Client: What is the target, and where does the antibody sit?

Consultant: It is a putative farnesoic acid O-methyltransferase from Culex, possibly just one domain. The site spans strands and loops rich in aromatic side chains.

Client: The target sequence is: MFLRIVLLAVAVGAYPGGYLIDNEFEVTSGCQQLNANIGYNADHPYYGMGQFRNVEIENGTTRMRMGVLGDRNAYIRLAPTSRPYSSTLMHEIVISHTINCETYLQRYVRTAPNSFYSHEWFKKINTMDWMSSYAPLMFTVEITKAGRVTVTRDYHSVPFIDETDSTVSTDYIGFVNWATNERVIFFVDCPLKE

The starting Fv, numbered sequentially along each chain, is: VH: QVQLVQSGAEVKKPGASVKVSCRASGYDFTGEPLHWVRQAPGQGLEWMGWSHLKDGKTNYTQKFQGRVTLTTDTSINTAYMELSRLRPDDTAVYYCARMSLFPSPDDEEDPWGQGTLVTVSS VL: QSVLTQPPSASGSPGQSVTISCTGTSNDVDRVYFYSWYQHHPGKAPKLMIYEAPYRASGVPDRFSGSKSGNTASLTVSGLQAEDEADYYCNSTEKKGRLVFGGGTKLTVL

In silico complex, binder last:
Amino acid sequence: MFLRIVLLAVAVGAYPGGYLIDNEFEVTSGCQQLNANIGYNADHPYYGMGQFRNVEIENGTTRMRMGVLGDRNAYIRLAPTSRPYSSTLMHEIVISHTINCETYLQRYVRTAPNSFYSHEWFKKINTMDWMSSYAPLMFTVEITKAGRVTVTRDYHSVPFIDETDSTVSTDYIGFVNWATNERVIFFVDCPLKE
Amino acid sequence: QVQLVQSGAEVKKPGASVKVSCRASGYDFTGEPLHWVRQAPGQGLEWMGWSHLKDGKTNYTQKFQGRVTLTTDTSINTAYMELSRLRPDDTAVYYCARMSLFPSPDDEEDPWGQGTLVTVSS
Amino acid sequence: QSVLTQPPSASGSPGQSVTISCTGTSNDVDRVYFYSWYQHHPGKAPKLMIYEAPYRASGVPDRFSGSKSGNTASLTVSGLQAEDEADYYCNSTEKKGRLVFGGGTKLTVL
């Protein structure tokens, strides 16, 4: 384990001989915080997209900035209803799934909190070491009217997820962790960058 | 706890059909696909297909397409596997199983039925 | 359809370690195998031991371990005991909830 030295940045006059260091959580300024700790197959709440103040909808394109804090296993569900248990086609952004840290878009037909069928997935990438308990991974989800889903890290121009599925819904969103002993903190409704 | 109890052993002649039942007990048993797996004598496990009890949706391997029918009676929490036009090489132990597609550490163990021996002989 | 290849047999003495391999043969460059391992004693239902290698199913002793490298999964049984004598099947999930099993490995405890 390598020791990471964090230099604390302070304003002039606050500390004698002080250093200015970056606050790795400054990027979450203005976000709301949600702790996901009930596990993948629990009955998670789904939030209506219209309740977020910083989500931008322009010409049918939805843009949402958010972040995740934890070692791995973050899941963002996109559903057409707040209780998608009536054989409901829905989508899920998977970030750093299991020790292999696979990241992809998937879809399925959900029938209960703990059940779905017709599981499909899109191209998988490896995101080893992207998620951390020490600094949030910040990104923007963009979903066009035609169903193009892109997920792009802060300060990057090339999305790490770029998939098209005309069946995707932006009506409701859920934030999910894997195991009850592996909490993920979601930073949601973040002010958009640029 | 979810438990799966299958019907008893059957002896059939070639050309006949067999219908194996799998009764589930416990809540939420219809929320996952129910899988059917067989093992012929001296052979490995062979996946046949799944059915989703709540919706009646099914998916079979190509080998069994046209010969296998998976049905449900939700009023008694029971799934059925019917295999038609039986041949002697259909002699096997047939299992029903709940098999989560996306398991997590907090999930309870997915149950298997005890197995149903089907013997096809003249 | 994918094929999962296992050795037909493996053996070890009590207290030793045995490793069973399982190799997927798909040429799809984007295919990722989600490996699970089942233990099957004759006359009983199969029992899930390892899922999404390396995760152990509930109640499985930690002397059972799984790993994966590329298209090959491995099941290792350390501290081998007589009760470990069984058939072992690897399994992978395909799209639309379809499953494939390996041919099985008969583990003999000498």
């Amino acid at each position: 384990m390598f020791l990471r030295i964090v230099l604390l940045a302070v304003a002039v006059g606050a500390y004698p001989g002080g250093y200015l260091i970056d606050n790795e959580f400054e990027v979450t300024s203005g976000c709301q915080q949600l702790n996901a700790n009930i596990g993948y197959n629990a009955d998670h709440p789904y939030y209506g997209m219209g309740q977020f103040r910083n989500v931008e909808i322009e010409n049918g394109t939805t843009r949402m900035r958010m972040g995740v804090l934890g070692d791995r296993n973050a899941y963002i569900r996109l559903a057409p209803t707040s209780r998608p248990y009536s054989s409901t086609l829905m989508h899920e952004i998977v970030i750093s799934h299991t020790i292999n840290c696979e990241t992809y878009l998937q879809r399925y037909v959900r029938t209960a909190p703990n059940s779905f069928y017709s599981h499909e997935w899109f191209k998988k990438i490896n995101t080893m070491d992207w998620m951390s308990s020490y600094a949030p991974l910040m990104f923007t989800v963009e979903i066009t009217k035609a169903g193009r889903v892109t997920v792009t890290r802060d300060y990057h121009s090339v999305p790490f997820i770029d998939e098209t599925d005309s069946t995707v819904s932006t009506d409701y969103i859920g934030f999910v962790n894997w195991a009850t002993n592996e909490r993920v903190i979601f930073f949601v409704d973040c002010p958009l960058k640029e | 706890q979810v438990q799966l109890v299958q019907s008893g052993a059957e002896v059939k002649k070639p050309g006949a059909s067999v219908k194996v039942s799998c009764r589930a007990s416990g809540y939420d048993f219809t929320g996952e696909p129910l899988h059917w797996v067989r093992q012929a004598p001296g052979q490995g496990l062979e996946w046949m297909g799944w059915s989703h009890l709540k919706d009646g949706k099914t998916n079979y391997t190509q080998k069994f397409q046209g010969r296998v029918t998976l049905t449900t009676d939700t009023s008694i929490n029971t799934a059925y596997m019917e295999l038609s036009r039986l041949r002697p090489d259909d002699t096997a132990v047939y299992y029903c199983a709940r098999m989560s597609l996306f398991p997590s550490p907090d999930d309870e163990e997915d149950p298997w039925g005890q197995g149903t021996l089907v013997t096809v002989s003249s | 359809q994918s094929v999962l290849t296992q050795p037909p047999s493996a053996s070890g003495s009590p207290g030793q370690s045995v490793t069973i391999s399982c190799t997927g043969t798909s040429n799809d460059v984007d295919r990722v195998y989600f490996y699970s391992w089942y233990q099957h004693h004759p006359g009983k239902a199969p029992k899930l031991m390892i899922y999404e290698a390396p995760y152990r199913a509930s109640g499985v002793p930690d002397r059972f371990s799984g790993s994966k490298s590329g298209n090959t999964a491995s099941l290792t049984v350390s501290g081998l005991q007589a009760e470990d004598e069984a058939d072992y099947y690897c399994n992978s999930t395909e799209k639309k909830g379809r499953l494939v099993f390996g041919g099985g490995t008969k583990l003999t405890v000498l």

Consultant: Every structure and binding outcome here comes from computation, not measurement.

Client: The first round swaps P to L at position 105, in VH CDR3.

Consultant: The proline rests against target W178 and A179. Leucine is predicted to diminish binding sharply. No reliable pose emerges, so I can only infer that proline's ring helps shape the loop.

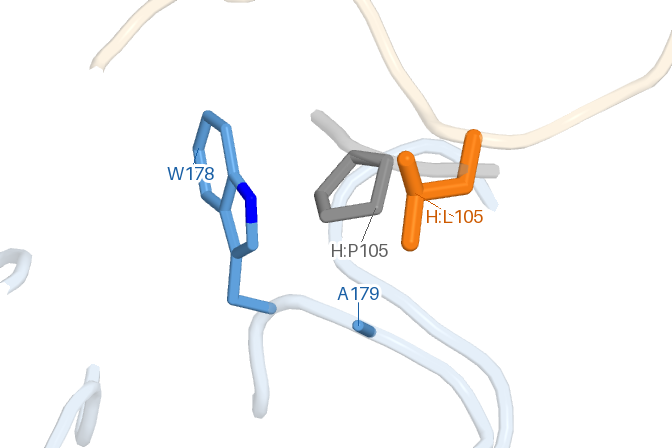
VH P to L at position 105 beside target W178 and A179, with the old side chain gray, the new orange and target residues blue. Only one of the repeated predictions is pictured each time, with dashes for its possible hydrogen bonds; the text counts only contacts that most of the models share.

Client: And P to V at position 105 of VH?

Consultant: Valine replaces the same ring against target W178 and A179, and predicted binding is weaker. The pose is again uncertain; a smaller hydrophobic group apparently cannot stand in for proline either.

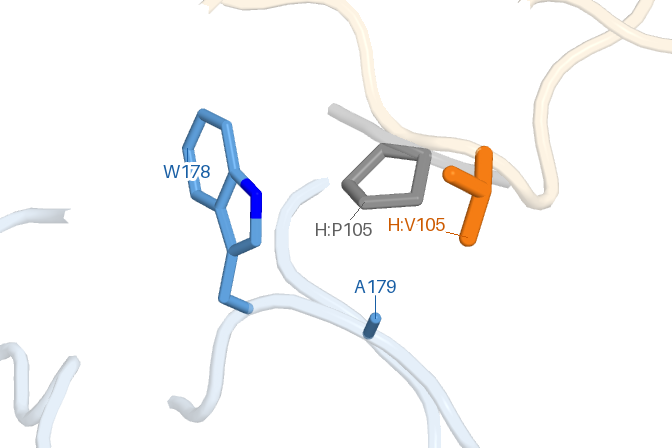
VH P to V at position 105, with target W178 and A179.

Client: What about F to Y at position 102, in VH CDR3?

Consultant: The phenylalanine nestles among target Y40, H97, F116, H119 and W178. Tyrosine makes a poorer predicted binder. It keeps those neighbors and adds hydrogen bonds to Y104, Q106 and, through its backbone, N41. Perhaps these don't repay the cost of burying a hydroxyl.

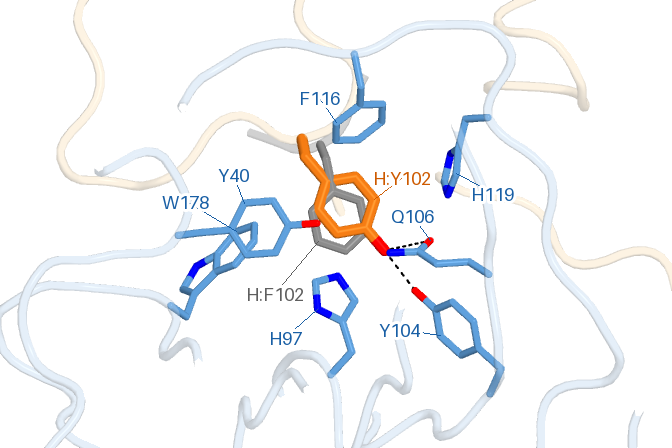
VH F to Y at position 102, with target Y40, H97, Y104, Q106, F116, H119 and W178.

Client: Next is P to I at position 105 of VH.

Consultant: This removes the proline lying on target W178 and A179. Predicted binding is greatly reduced, with no dependable pose. Three aliphatic replacements fare similarly, suggesting that backbone constraint matters more than greasiness.

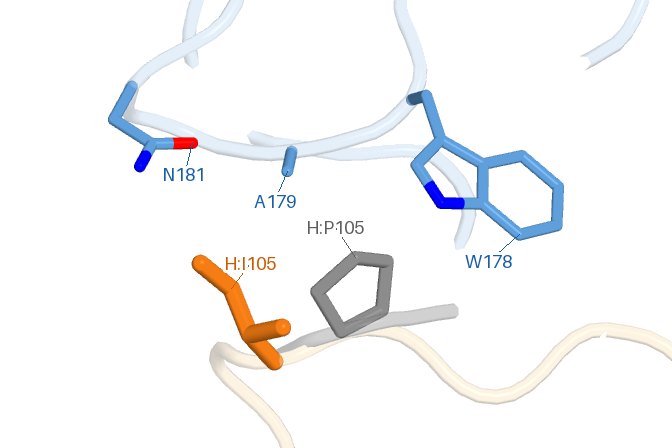
VH P to I at position 105, with target W178, A179 and N181.

Client: How about L to P at position 101, in VH CDR3?

Consultant: The leucine only grazes target F116. This swap is predicted to boost binding, and the variant becomes the parent. Proline merely brushes F116 and H119, so contacts explain little; it may steady the loop beside VH F102.

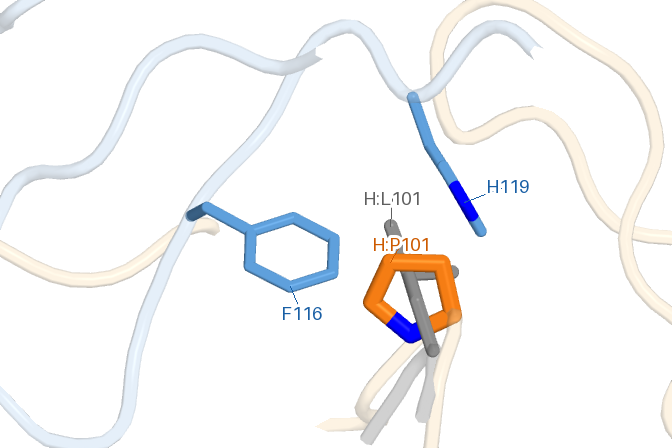
VH L to P at position 101, with target F116 and H119.

Client: What does R to F at position 31 do, in VL CDR1?

Consultant: The arginine just reaches target W121. With phenylalanine, predicted binding is weaker. The ring finds no lasting partner, and although VH S104 gains a hydrogen bond to target N41, the contacts leave the decline unexplained.

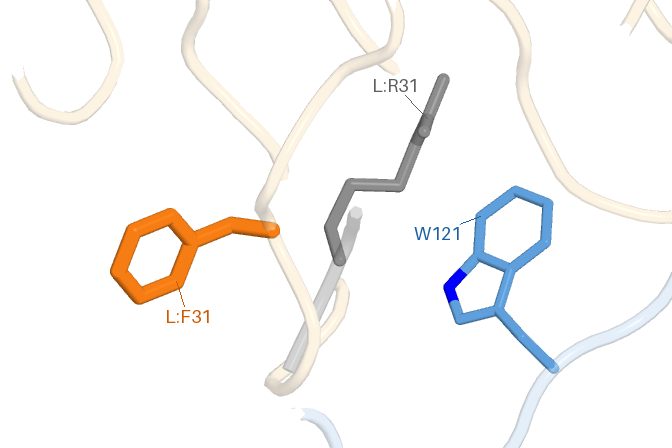
VL R to F at position 31, with target W121.

Client: And R to K at position 31 of VL?

Consultant: Starting from that faint touch on target W121, predicted binding is essentially unchanged, so the parent stays. Lysine makes no steady contact. Elsewhere, VL F34 picks up target K124, and VL Y55 loses a hydrogen bond to target N73. Keeping the positive charge may be enough.

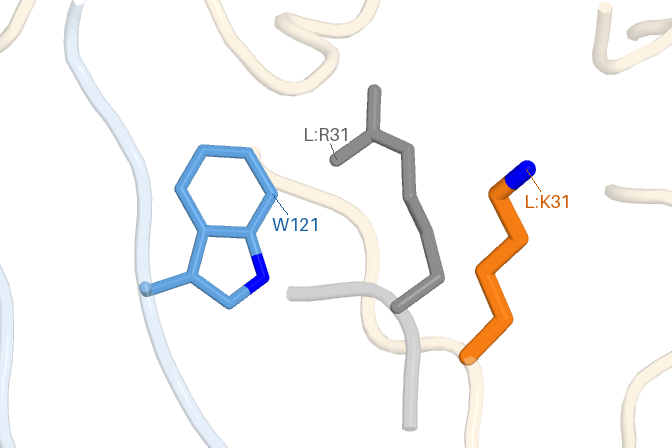
VL R to K at position 31, with target W121.

Client: Now D to H at position 55, in VH CDR2.

Consultant: The aspartate hydrogen-bonds to target S87 and Y117. Histidine is predicted to diminish binding. It leans on T111 instead, while VH G31 loses its backbone bond to T111 and VH E32 its packing on S115. The small carboxylate probably anchors this edge.

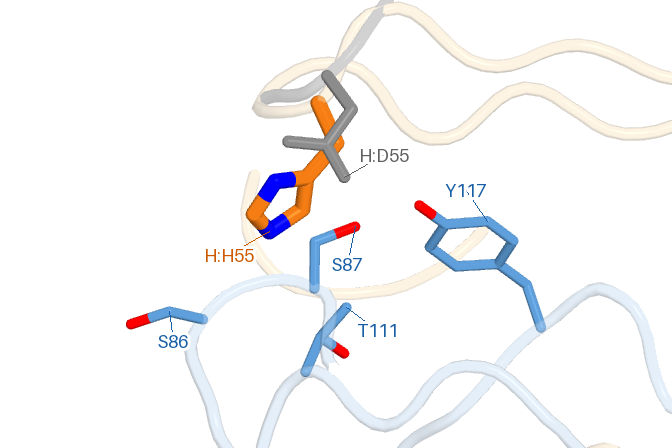
VH D to H at position 55, with target S86, S87, T111 and Y117.

Client: What about Y to R at position 55, in VL CDR2?

Consultant: In the parent, this tyrosine lies against target T98, W178 and E182 and hydrogen-bonds to N73 and E182. Predicted binding is reduced. Arginine scarcely reaches N73 and W178, so lost ring packing is the likely cost.

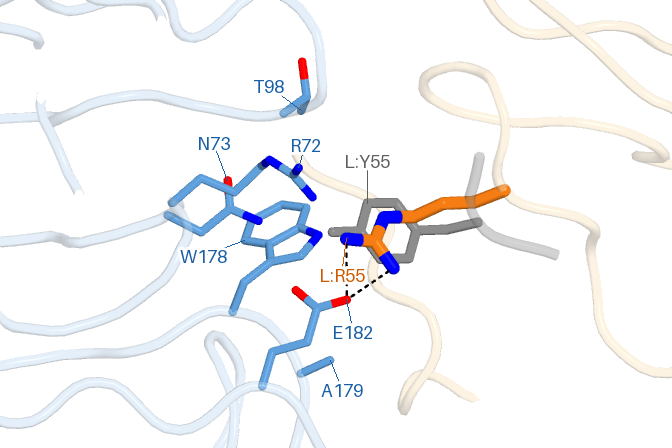
VL Y to R at position 55, with target R72, N73, T98, W178, A179 and E182.

Client: And D to Q at position 55 of VH?

Consultant: Glutamine replaces the aspartate bonded to target S87 and Y117, giving a much poorer predicted binder. There is no trustworthy pose. Like histidine, glutamine is larger and lacks the negative charge; either difference could matter.

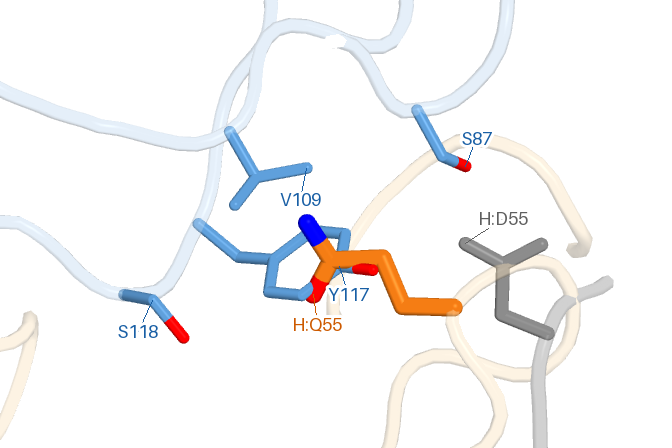
VH D to Q at position 55, laid onto the parent's pose, with target S87, V109, Y117 and S118.

Client: Then R to W at position 31 of VL.

Consultant: The arginine is still skimming target W121. Predicted binding is weaker with tryptophan, which holds no stable contact, though VH K54 gains a hydrogen bond to the backbone of target Y85. Given phenylalanine and lysine, this peripheral spot seems to prefer a flexible cation to a ring.

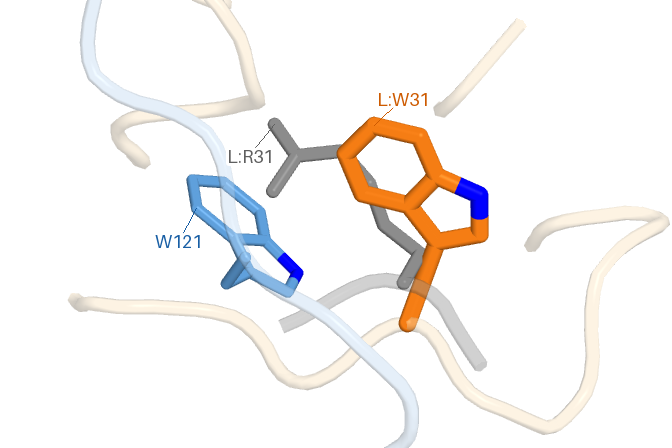
VL R to W at position 31, with target W121.

Client: How does E to D at position 52 fare, in VL CDR2?

Consultant: The parent's glutamate sits against target T98. Shortening it is predicted to diminish binding. Aspartate hydrogen-bonds to H97 but gives up the T98 packing, so reach may matter.

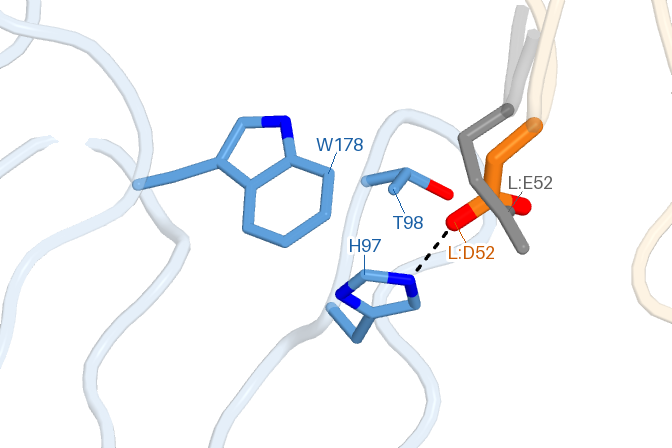
VL E to D at position 52, with target H97, T98 and W178.

Client: What about F to P at position 102 of VH?

Consultant: The ring there contacts target Y40, H97, F116, H119 and W178. Predicted binding is far weaker, and the pose is unresolved. Proline presumably leaves this aromatic pocket unfilled and may distort the loop.

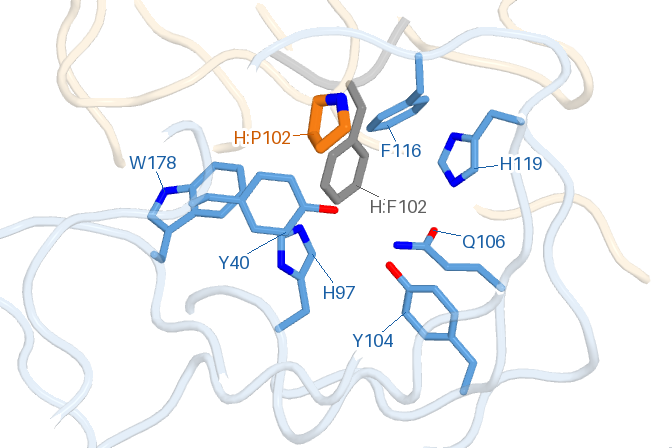
VH F to P at position 102, with target Y40, H97, Y104, Q106, F116, H119 and W178.

Client: And Y to F at position 55 of VL?

Consultant: The tyrosine bonds to target N73 and E182 and packs against T98, W178 and E182. Predicted binding is improved, making this the parent. Phenylalanine keeps T98 and W178 without the hydrogen bonds, while VH F102 trades W178 packing for a backbone bond to target N41. Taken with arginine, this suggests the ring is what counts.

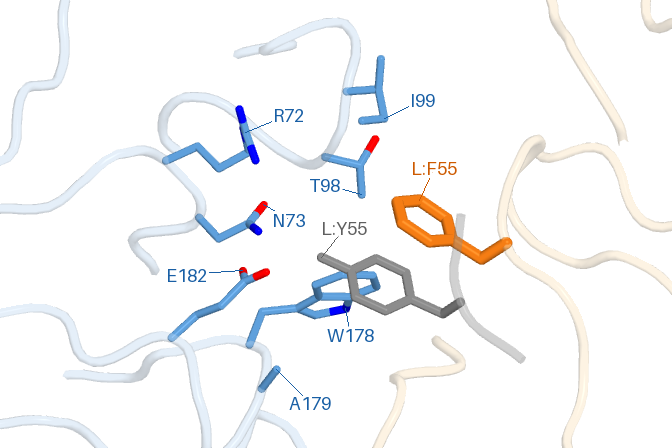
VL Y to F at position 55, with target R72, N73, T98, I99, W178, A179 and E182.

Client: Next, F to R at position 34, in VL CDR1.

Consultant: The phenylalanine rests on target H119 and W121. Arginine gives a better predicted binder and is carried forward. It forms a salt bridge with target E102 and a hydrogen bond to Y104. These likely outweigh the nearby positive charge of target K124 and the loss of VL K95's packing on target E120.

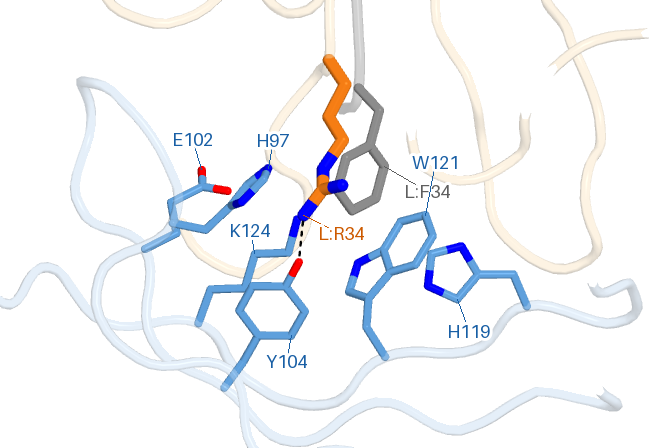
VL F to R at position 34, with target H97, E102, Y104, H119, W121 and K124.

Client: What does F to E at position 102 of VH do?

Consultant: The phenylalanine now packs among target Y40, Y75, H97 and F116, its backbone bonded to N41. Predicted binding is drastically reduced. Glutamate keeps that bond, touches Y40, F116 and W178, and hydrogen-bonds to H97, but burying a charge among rings is probably costly.

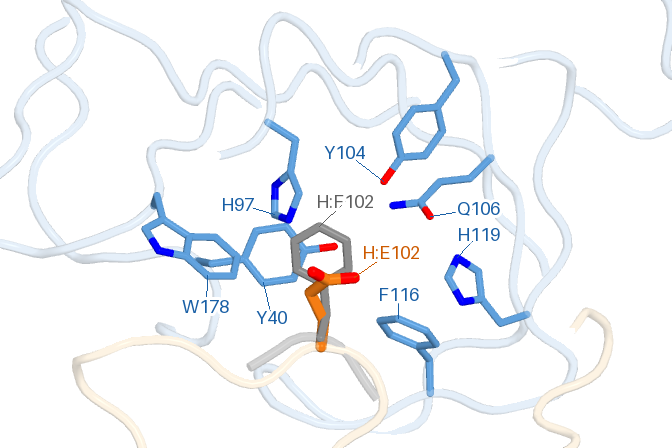
VH F to E at position 102, with target Y40, H97, Y104, Q106, F116, H119 and W178.

Client: Which design is best overall?

Consultant: The one combining VH L to P at position 101, VL Y to F at position 55 and VL F to R at position 34. Its predicted binding is far stronger than the starting design's, and its interface is modelled confidently.

Its sequence is: VH: QVQLVQSGAEVKKPGASVKVSCRASGYDFTGEPLHWVRQAPGQGLEWMGWSHLKDGKTNYTQKFQGRVTLTTDTSINTAYMELSRLRPDDTAVYYCARMSPFPSPDDEEDPWGQGTLVTVSS VL: QSVLTQPPSASGSPGQSVTISCTGTSNDVDRVYRYSWYQHHPGKAPKLMIYEAPFRASGVPDRFSGSKSGNTASLTVSGLQAEDEADYYCNSTEKKGRLVFGGGTKLTVL

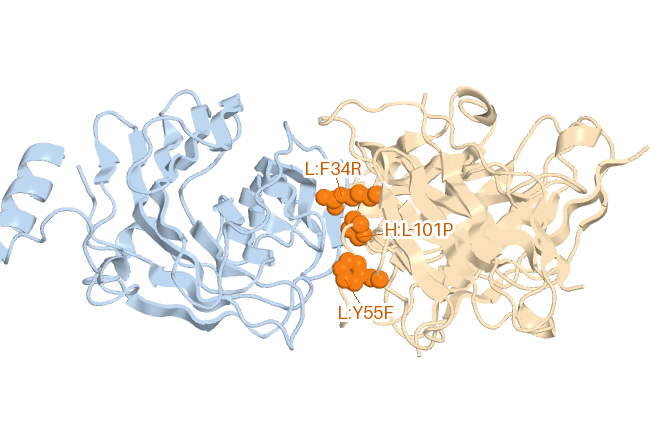
The final complex, with the target pale blue, the binder pale orange and side chains differing from the start as orange spheres.

Client: So what does this target want?

Consultant: In VH, the predictions favor phenylalanine at 102 in the aromatic pocket, proline at 101 beside it, proline at 105 against target W178 and A179, and aspartate at 55 bonding to target S87 and Y117. In VL, they favor phenylalanine at 55 on target T98 and W178, arginine at 34 pairing with target E102, and glutamate at 52 near target H97. VH W50 and H52 also pack on target Y117, and VH D106 bonds to target T180, though these go untested.

The predictions disfavor a hydroxyl, negative charge or proline at VH 102, aliphatic replacements at VH 105, and histidine or glutamine at VH 55. In VL, they argue against aromatics at 31, a shorter acid at 52 and arginine at 55. Extra hydrogen bonds alone do not ensure stronger predicted binding.